Interviewer: The target is ribosomal protein L22e, with this sequence: MEKTEENLRTYTVNFASQVKDGLITPEDVISYLQSKMKVKNCLKIAAREISFKDNASAIDIVSKEGNIKKRNMKLYLKRYLRTKSLSNFIKVSGDNKDGFSFVYINAVDDAEE

The starting minibinder is: SSPLGAAVIAALQRLMRRALRRGARSSPEEIRRIMRDMIEYVEELLENPELTDEDKEVIIVLLRAFNRIMEMILERAERRERQQ

In silico complex, binder last:
Amino acid sequence: MEKTEENLRTYTVNFASQVKDGLITPEDVISYLQSKMKVKNCLKIAAREISFKDNASAIDIVSKEGNIKKRNMKLYLKRYLRTKSLSNFIKVSGDNKDGFSFVYINAVDDAEE
Amino acid sequence: SSPLGAAVIAALQRLMRRALRRGARSSPEEIRRIMRDMIEYVEELLENPELTDEDKEVIIVLLRAFNRIMEMILERAERRERQQ
Repeated sequence: MEKTEENLRTYTVNFASQVKDGLITPEDVISYLQSKMKVKNCLKIAAREISFKDNASAIDIVSKEGNIKKRNMKLYLKRYLRTKSLSNFIKVSGDNKDGFSFVYINAVDDAEE
Repeated sequence: SSPLGAAVIAALQRLMRRALRRGARSSPEEIRRIMRDMIEYVEELLENPELTDEDKEVIIVLLRAFNRIMEMILERAERRERQQ
């Protein structure tokens, strides 16, 4: 299926450290997102409208502009970490564009009770 | 996972959070002790036959993440001592 280039938005999620440490694989992240992400409150539409690219230590998430708000993308990623029991050790850091990174907590500044 | 497994995993996460906080303000020797004690505790948990294989896999992943962060804490503490 040929996709138009107009109005596409790409989110990038980097987790190179967690791949190196054997905690996360791109395949597992993509599988989770495919099972949970919705477009127009519909999983079937999301399956058709969202493309994933496995970049070994990162992934790209491509869809039409407006299908996935950056805020909601961050929530999906936080939920992924929670389902893997990693949310106490790894946080989601977003940049001022469309990039995200999984980052280990800073135990001096970020350690919790 | 079983109700027992969920409770064990939750308690382990709480212990690990407390250990990370303690380690952040500890000497390198104390940090190494915290790491050894956690490994020993987890080894005992993994011997519990009432835990499912699925529960044990989660526990192993938690220990791996904990150790990685404690290694970062340890490296930072060792740098502090060299600068004194």

Designer: All structures and effects on binding here come from computation, not from experiment.

Interviewer: The first step is R21N/R68M. Binder R21 rests against target A111, while R68 touches target Y104 and forms a salt bridge with D21. Would this be worth keeping?

Designer: No, predicted binding falls sharply, and the binder has no reliable placement. Methionine cannot pair with D21's negative charge, a plausible cause, though R21N may contribute.

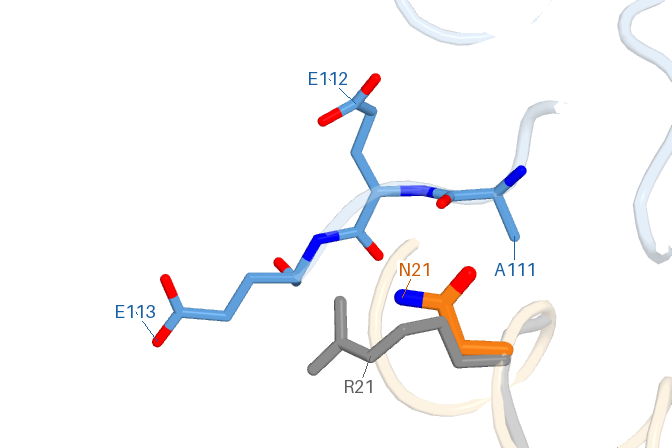
R21N near target A111, E112 and E113, overlaid on the parent's pose, with the old side chain gray, the new one orange and target residues blue. Each close-up shows one of several predicted models, with close polar atoms joined by dashes; only those that persist from model to model count as bonds in the text.

Interviewer: In the binder's first helix, M16 lies against target F89 and R17 against N88. Does M16I/R17S make a weaker binder?

Designer: Yes, far weaker by prediction, with no trustworthy bound arrangement. Both replacements are shorter, so they may fail to reach those target residues.

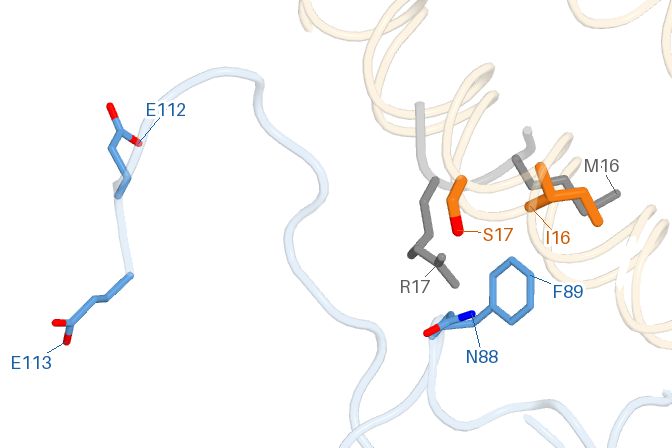
M16I/R17S beside target N88 and F89.

Interviewer: R17E/L20F changes that N88 contact and binder L20, which touches target F89. Is it an upgrade?

Designer: No, a predicted downgrade. E17 hydrogen-bonds to target N88, and F20 reaches both F89 and I105, so the contacts don't explain the decline. Added contacts need not mean a better fit.

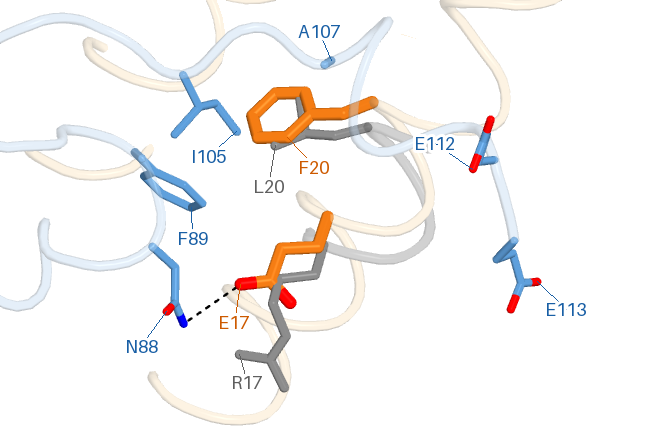
R17E/L20F with target N88, F89 and I105.

Interviewer: Would R17I/L62F be worth adopting? Besides R17 at target N88, it replaces L62, which sits in the binder's third helix against target S85 and F89.

Designer: No, computed binding drops steeply and the docking becomes uncertain. A rigid ring at 62 might crowd F89, but I can't separate that from shortening residue 17.

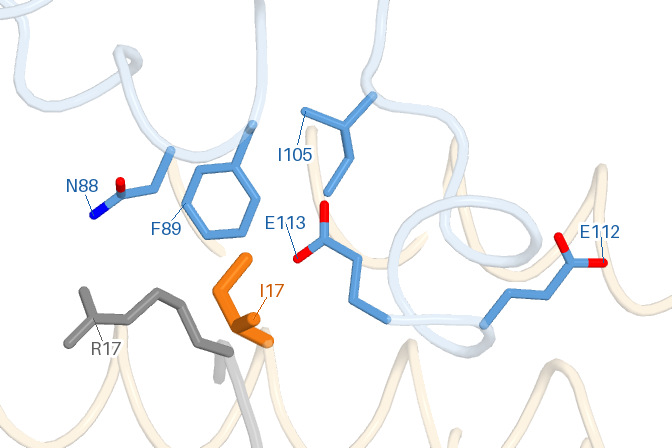
R17I near target N88, F89 and I105.

Interviewer: Binder V58 only grazes target S85, and R76 leans on target V108. Does V58I/R76I weaken binding?

Designer: Yes, in the model. I58 remains marginal, while I76 has no lasting contact. Losing arginine's reach seems the likelier cause.

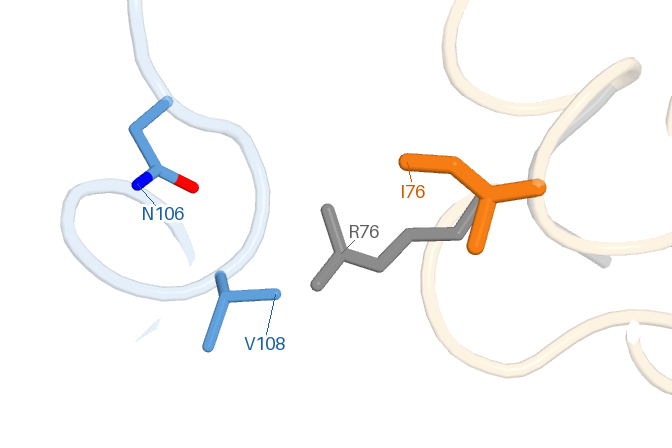
R76I near target N106 and V108.

Interviewer: Binder Q13 hydrogen-bonds to the backbone of target S85, and A24 touches target A107. Is Q13T/A24E an upgrade?

Designer: No, it is expected to bind less well. T13 trades the hydrogen bond for contact with target N88 and F89. E24 meets V108 instead of A107, and binder I73 loses A107 too. The lost bond could matter, as could putting a charge beside nonpolar residues.

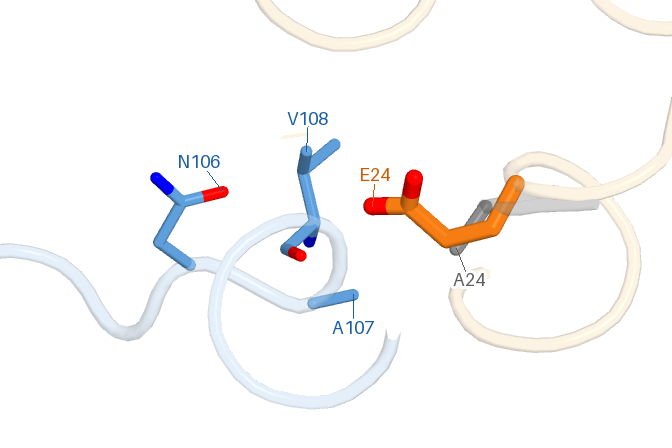
A24E beside target N106, A107 and V108.

Interviewer: Binder A65 nestles against target L23 and F89, and R68 holds D21 and Y104. Would you keep A65L/R68Y?

Designer: No, predicted binding is much poorer, with no dependable pose. Tyrosine gives up the salt bridge, and leucine may be too large for alanine's space. Either could be enough.

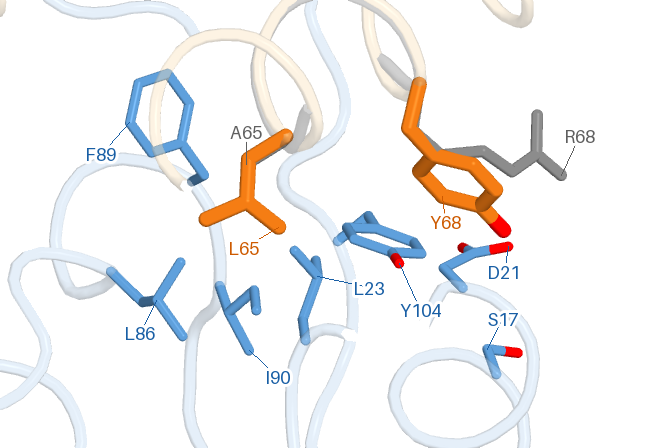
A65L/R68Y overlaid on the parent's pose, with target D21, L23, F89 and Y104.

Interviewer: L20M/R68F alters the binder's L20 contact with target F89 and its R68 contacts with D21 and Y104. Is this a weaker binder?

Designer: Yes, much weaker as modelled, and its position is unresolved. Phenylalanine could in principle stack with Y104, but offers D21 no charge. Suspicion of that loss grows, although L20M isn't cleared.

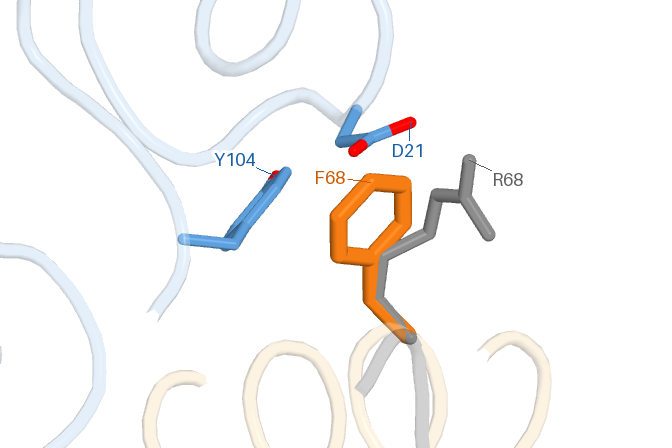
R68F overlaid on the parent's pose, near target D21 and Y104.

Interviewer: Binder R64 hydrogen-bonds to the backbone of target G22 and touches L23, next to A65's contacts with L23 and F89. Is R64Y/A65R an upgrade?

Designer: No, a large predicted downgrade, with no convincing complex. The pair removes an arginine that bonds to the target and places a long, charged side chain at a nonpolar spot, both plausibly costly.

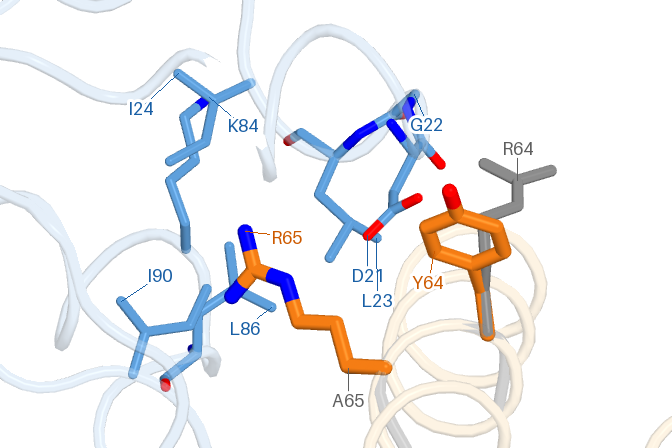
R64Y/A65R overlaid on the parent's pose, with target G22, L23 and L86.

Interviewer: What about R17M/V58T, where binder R17 meets target N88 and V58 skims S85? Is that worth keeping?

Designer: Yes, predicted binding improves, and this becomes the parent. M17 keeps target N88 and adds F89 and I105, while T58 still only skims S85. Methionine is long, flexible and nonpolar, which may suit this patch better than serine, glutamate or branched isoleucine. The contacts point to M17, but the two mutations come together.

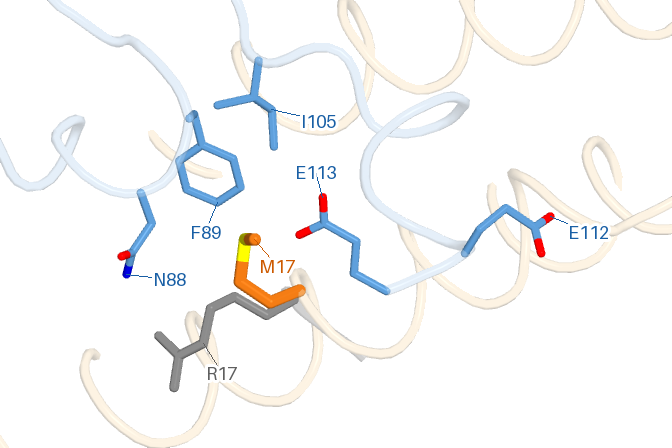
R17M with target N88, F89 and I105.

Interviewer: In this parent, L20 touches target F89, and R21 has no persistent partner. Does L20I/R21Y weaken binding?

Designer: No, it is predicted to strengthen it, so both mutations carry into a new parent. I20 contacts target F89 and I105. Y21 lies against A107 and D110 and hydrogen-bonds to D110, and binder A24 regains A107. Tyrosine's ring and hydroxyl probably suit this partly nonpolar, partly acidic surface. F20 also reaches I105, so that contact alone isn't an explanation.

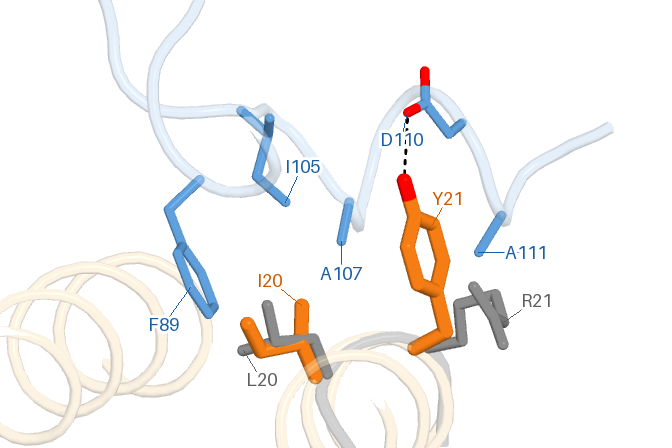
L20I/R21Y with target F89, I105, A107 and D110.

Interviewer: Binder I9 brushes target S85, and A65 now rests on F89. Is I9H/A65L an upgrade?

Designer: No, a major downgrade in the prediction. H9 holds no stable contact. L65 touches target L23, L86, F89, I90 and Y104, and binder R25 picks up A111, but binder V61 loses L86. Despite its many neighbours, leucine may wedge the helix out of its preferred seat.

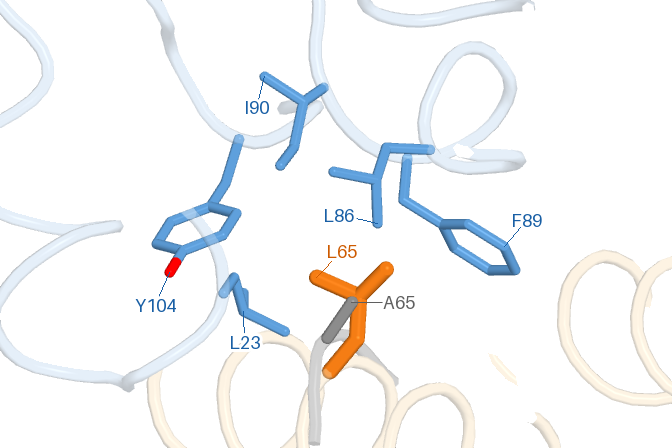
A65L among target L23, L86, F89, I90 and Y104.

Interviewer: Binder R68 still holds target D21 and Y104. R76 now touches target V108, hydrogen-bonds to N106 and forms a salt bridge with D109. Would R68N/R76Y be worth adopting?

Designer: No, expected binding declines greatly. The binder takes a different pose, and neither new residue stays in contact. Removing both salt bridges probably releases the third helix.

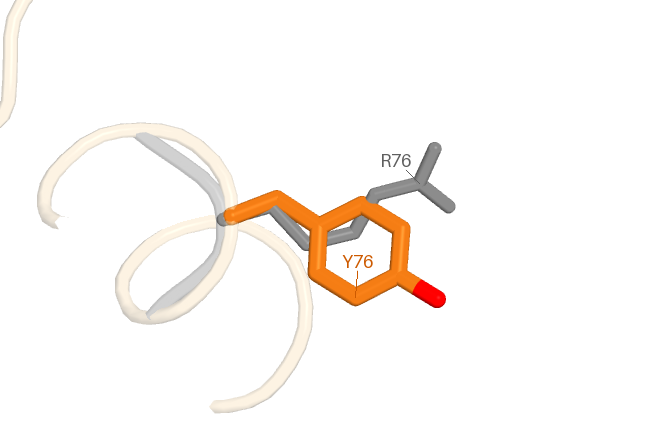
R76Y with the parent laid onto the new pose, and no target residue close enough to draw.

Interviewer: Binder I20 sits against target F89 and I105, and M72 against Y104. Does I20E/M72Q give a weaker binder?

Designer: Yes, drastically so by computation, with no settled binding mode. Both mutations put polar groups on hydrophobic surfaces. Burying glutamate's charge is likely expensive, since it must shed water without gaining a partner.

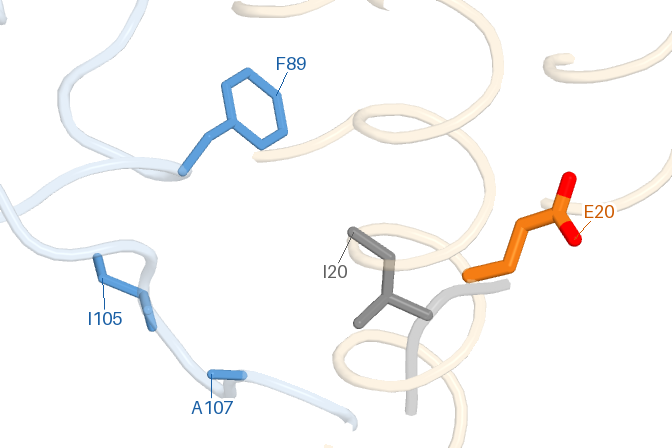
I20E near target F89, I105 and A107.

Interviewer: Binder Q13 now hydrogen-bonds to target N88, while S27, in a loop, has no regular contact. Is Q13E/S27G an upgrade?

Designer: More of a predicted sidegrade, so the parent stays. E13 keeps the N88 bond and adds a salt bridge with target R82, and G27 remains uninvolved. Water may compete for that bridge, leaving little net gain.

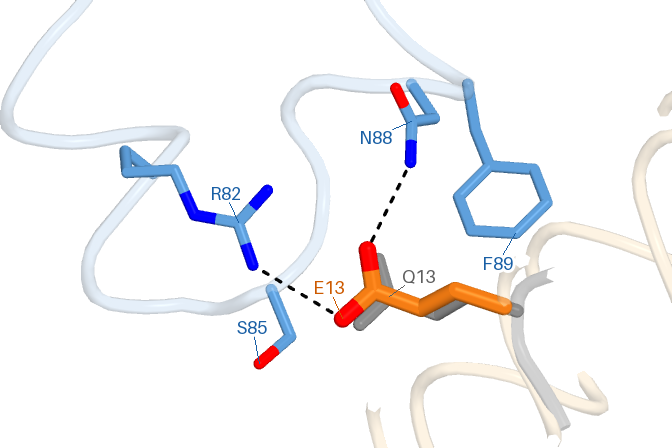
Q13E with target R82, S85 and N88.

Interviewer: A65L/R76W replaces the binder's alanine at target F89 and its arginine at N106, V108 and D109. Would you keep it?

Designer: No, modelled binding is far poorer. The pose changes, and neither L65 nor W76 keeps hold of the target. This fits crowding at 65 and lost charge pairing at 76, without separating them.

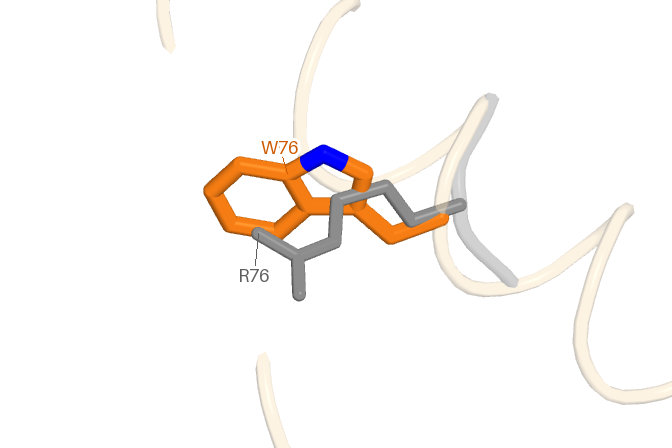
R76W with the parent laid onto the new pose, and no target residue within drawing range.

Interviewer: Binder R25 only just reaches target A111, as R80 does V108. Does R25V/R80E weaken binding?

Designer: No, predicted binding is about the same, and the parent is retained. V25 still brushes A111, and E80 has no consistent contact. These fringe arginines apparently contribute little.

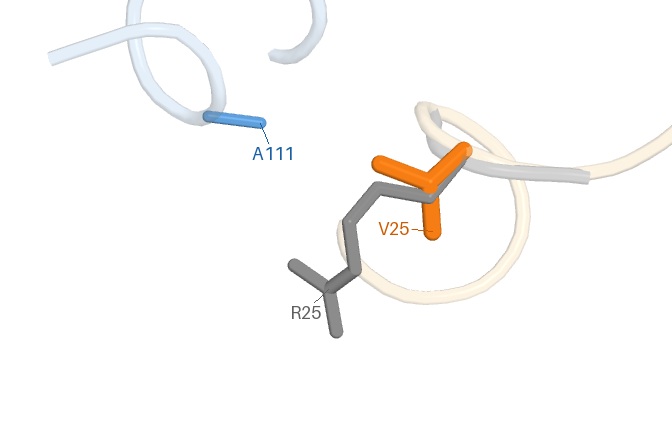
R25V near target A111.

Interviewer: Binder Y21 engages target A107 and D110, and R76 engages N106, V108 and D109. Is Y21R/R76A an upgrade?

Designer: No, a predicted downgrade. The restored R21 finds no steady partner, and A76 merely grazes V108. Both positions lose their polar bonds to the target, and each loss probably counts.

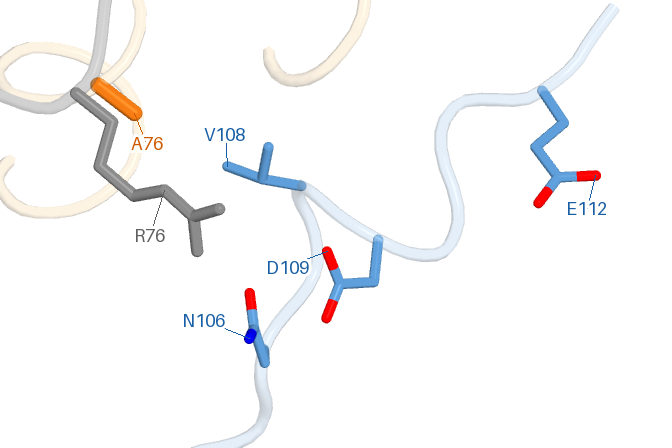
R76A near target N106, V108 and D109.

Interviewer: Which design comes out best overall?

Designer: The parent carrying R17M/L20I/R21Y/V58T. It is predicted to bind far better than the start, with a confidently modelled interface. Its sequence is: SSPLGAAVIAALQRLMMRAIYRGARSSPEEIRRIMRDMIEYVEELLENPELTDEDKETIIVLLRAFNRIMEMILERAERRERQQ

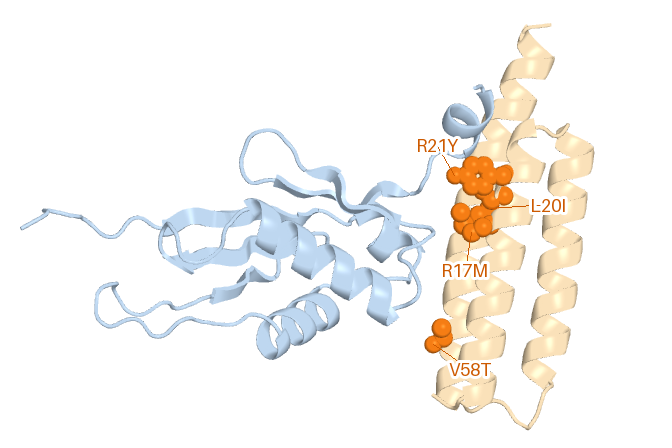
The final complex, with the target pale blue, the binder pale orange and side chains that differ from the start as orange spheres.

Interviewer: So what does this target want from a binder?

Designer: The predictions favor a hydrophobic centre over target F89, Y104 and I105, supplied by binder M16, M17, I20, L62, A65, I69 and M72. They favor flexible methionine at 17, isoleucine at 20 and small alanine at 65. Binder V61 extends the nonpolar contact to target L86, and A24 and I73 to the A107 and V108 stretch.

Around that centre, they favor long side chains that make polar bonds: binder R64 to the backbone of target G22, R68 to D21, R76 to N106 and D109, and Y21 to D110. At 13, glutamine or glutamate can bond to target N88. Binder positions 25, 27 and 80 look tolerant.

Avoid enlarging 65, putting charge at 20, or replacing the arginines at 68 and 76, since every such variant is predicted to bind worse. These mutations all come in pairs, so each position's role remains an inference.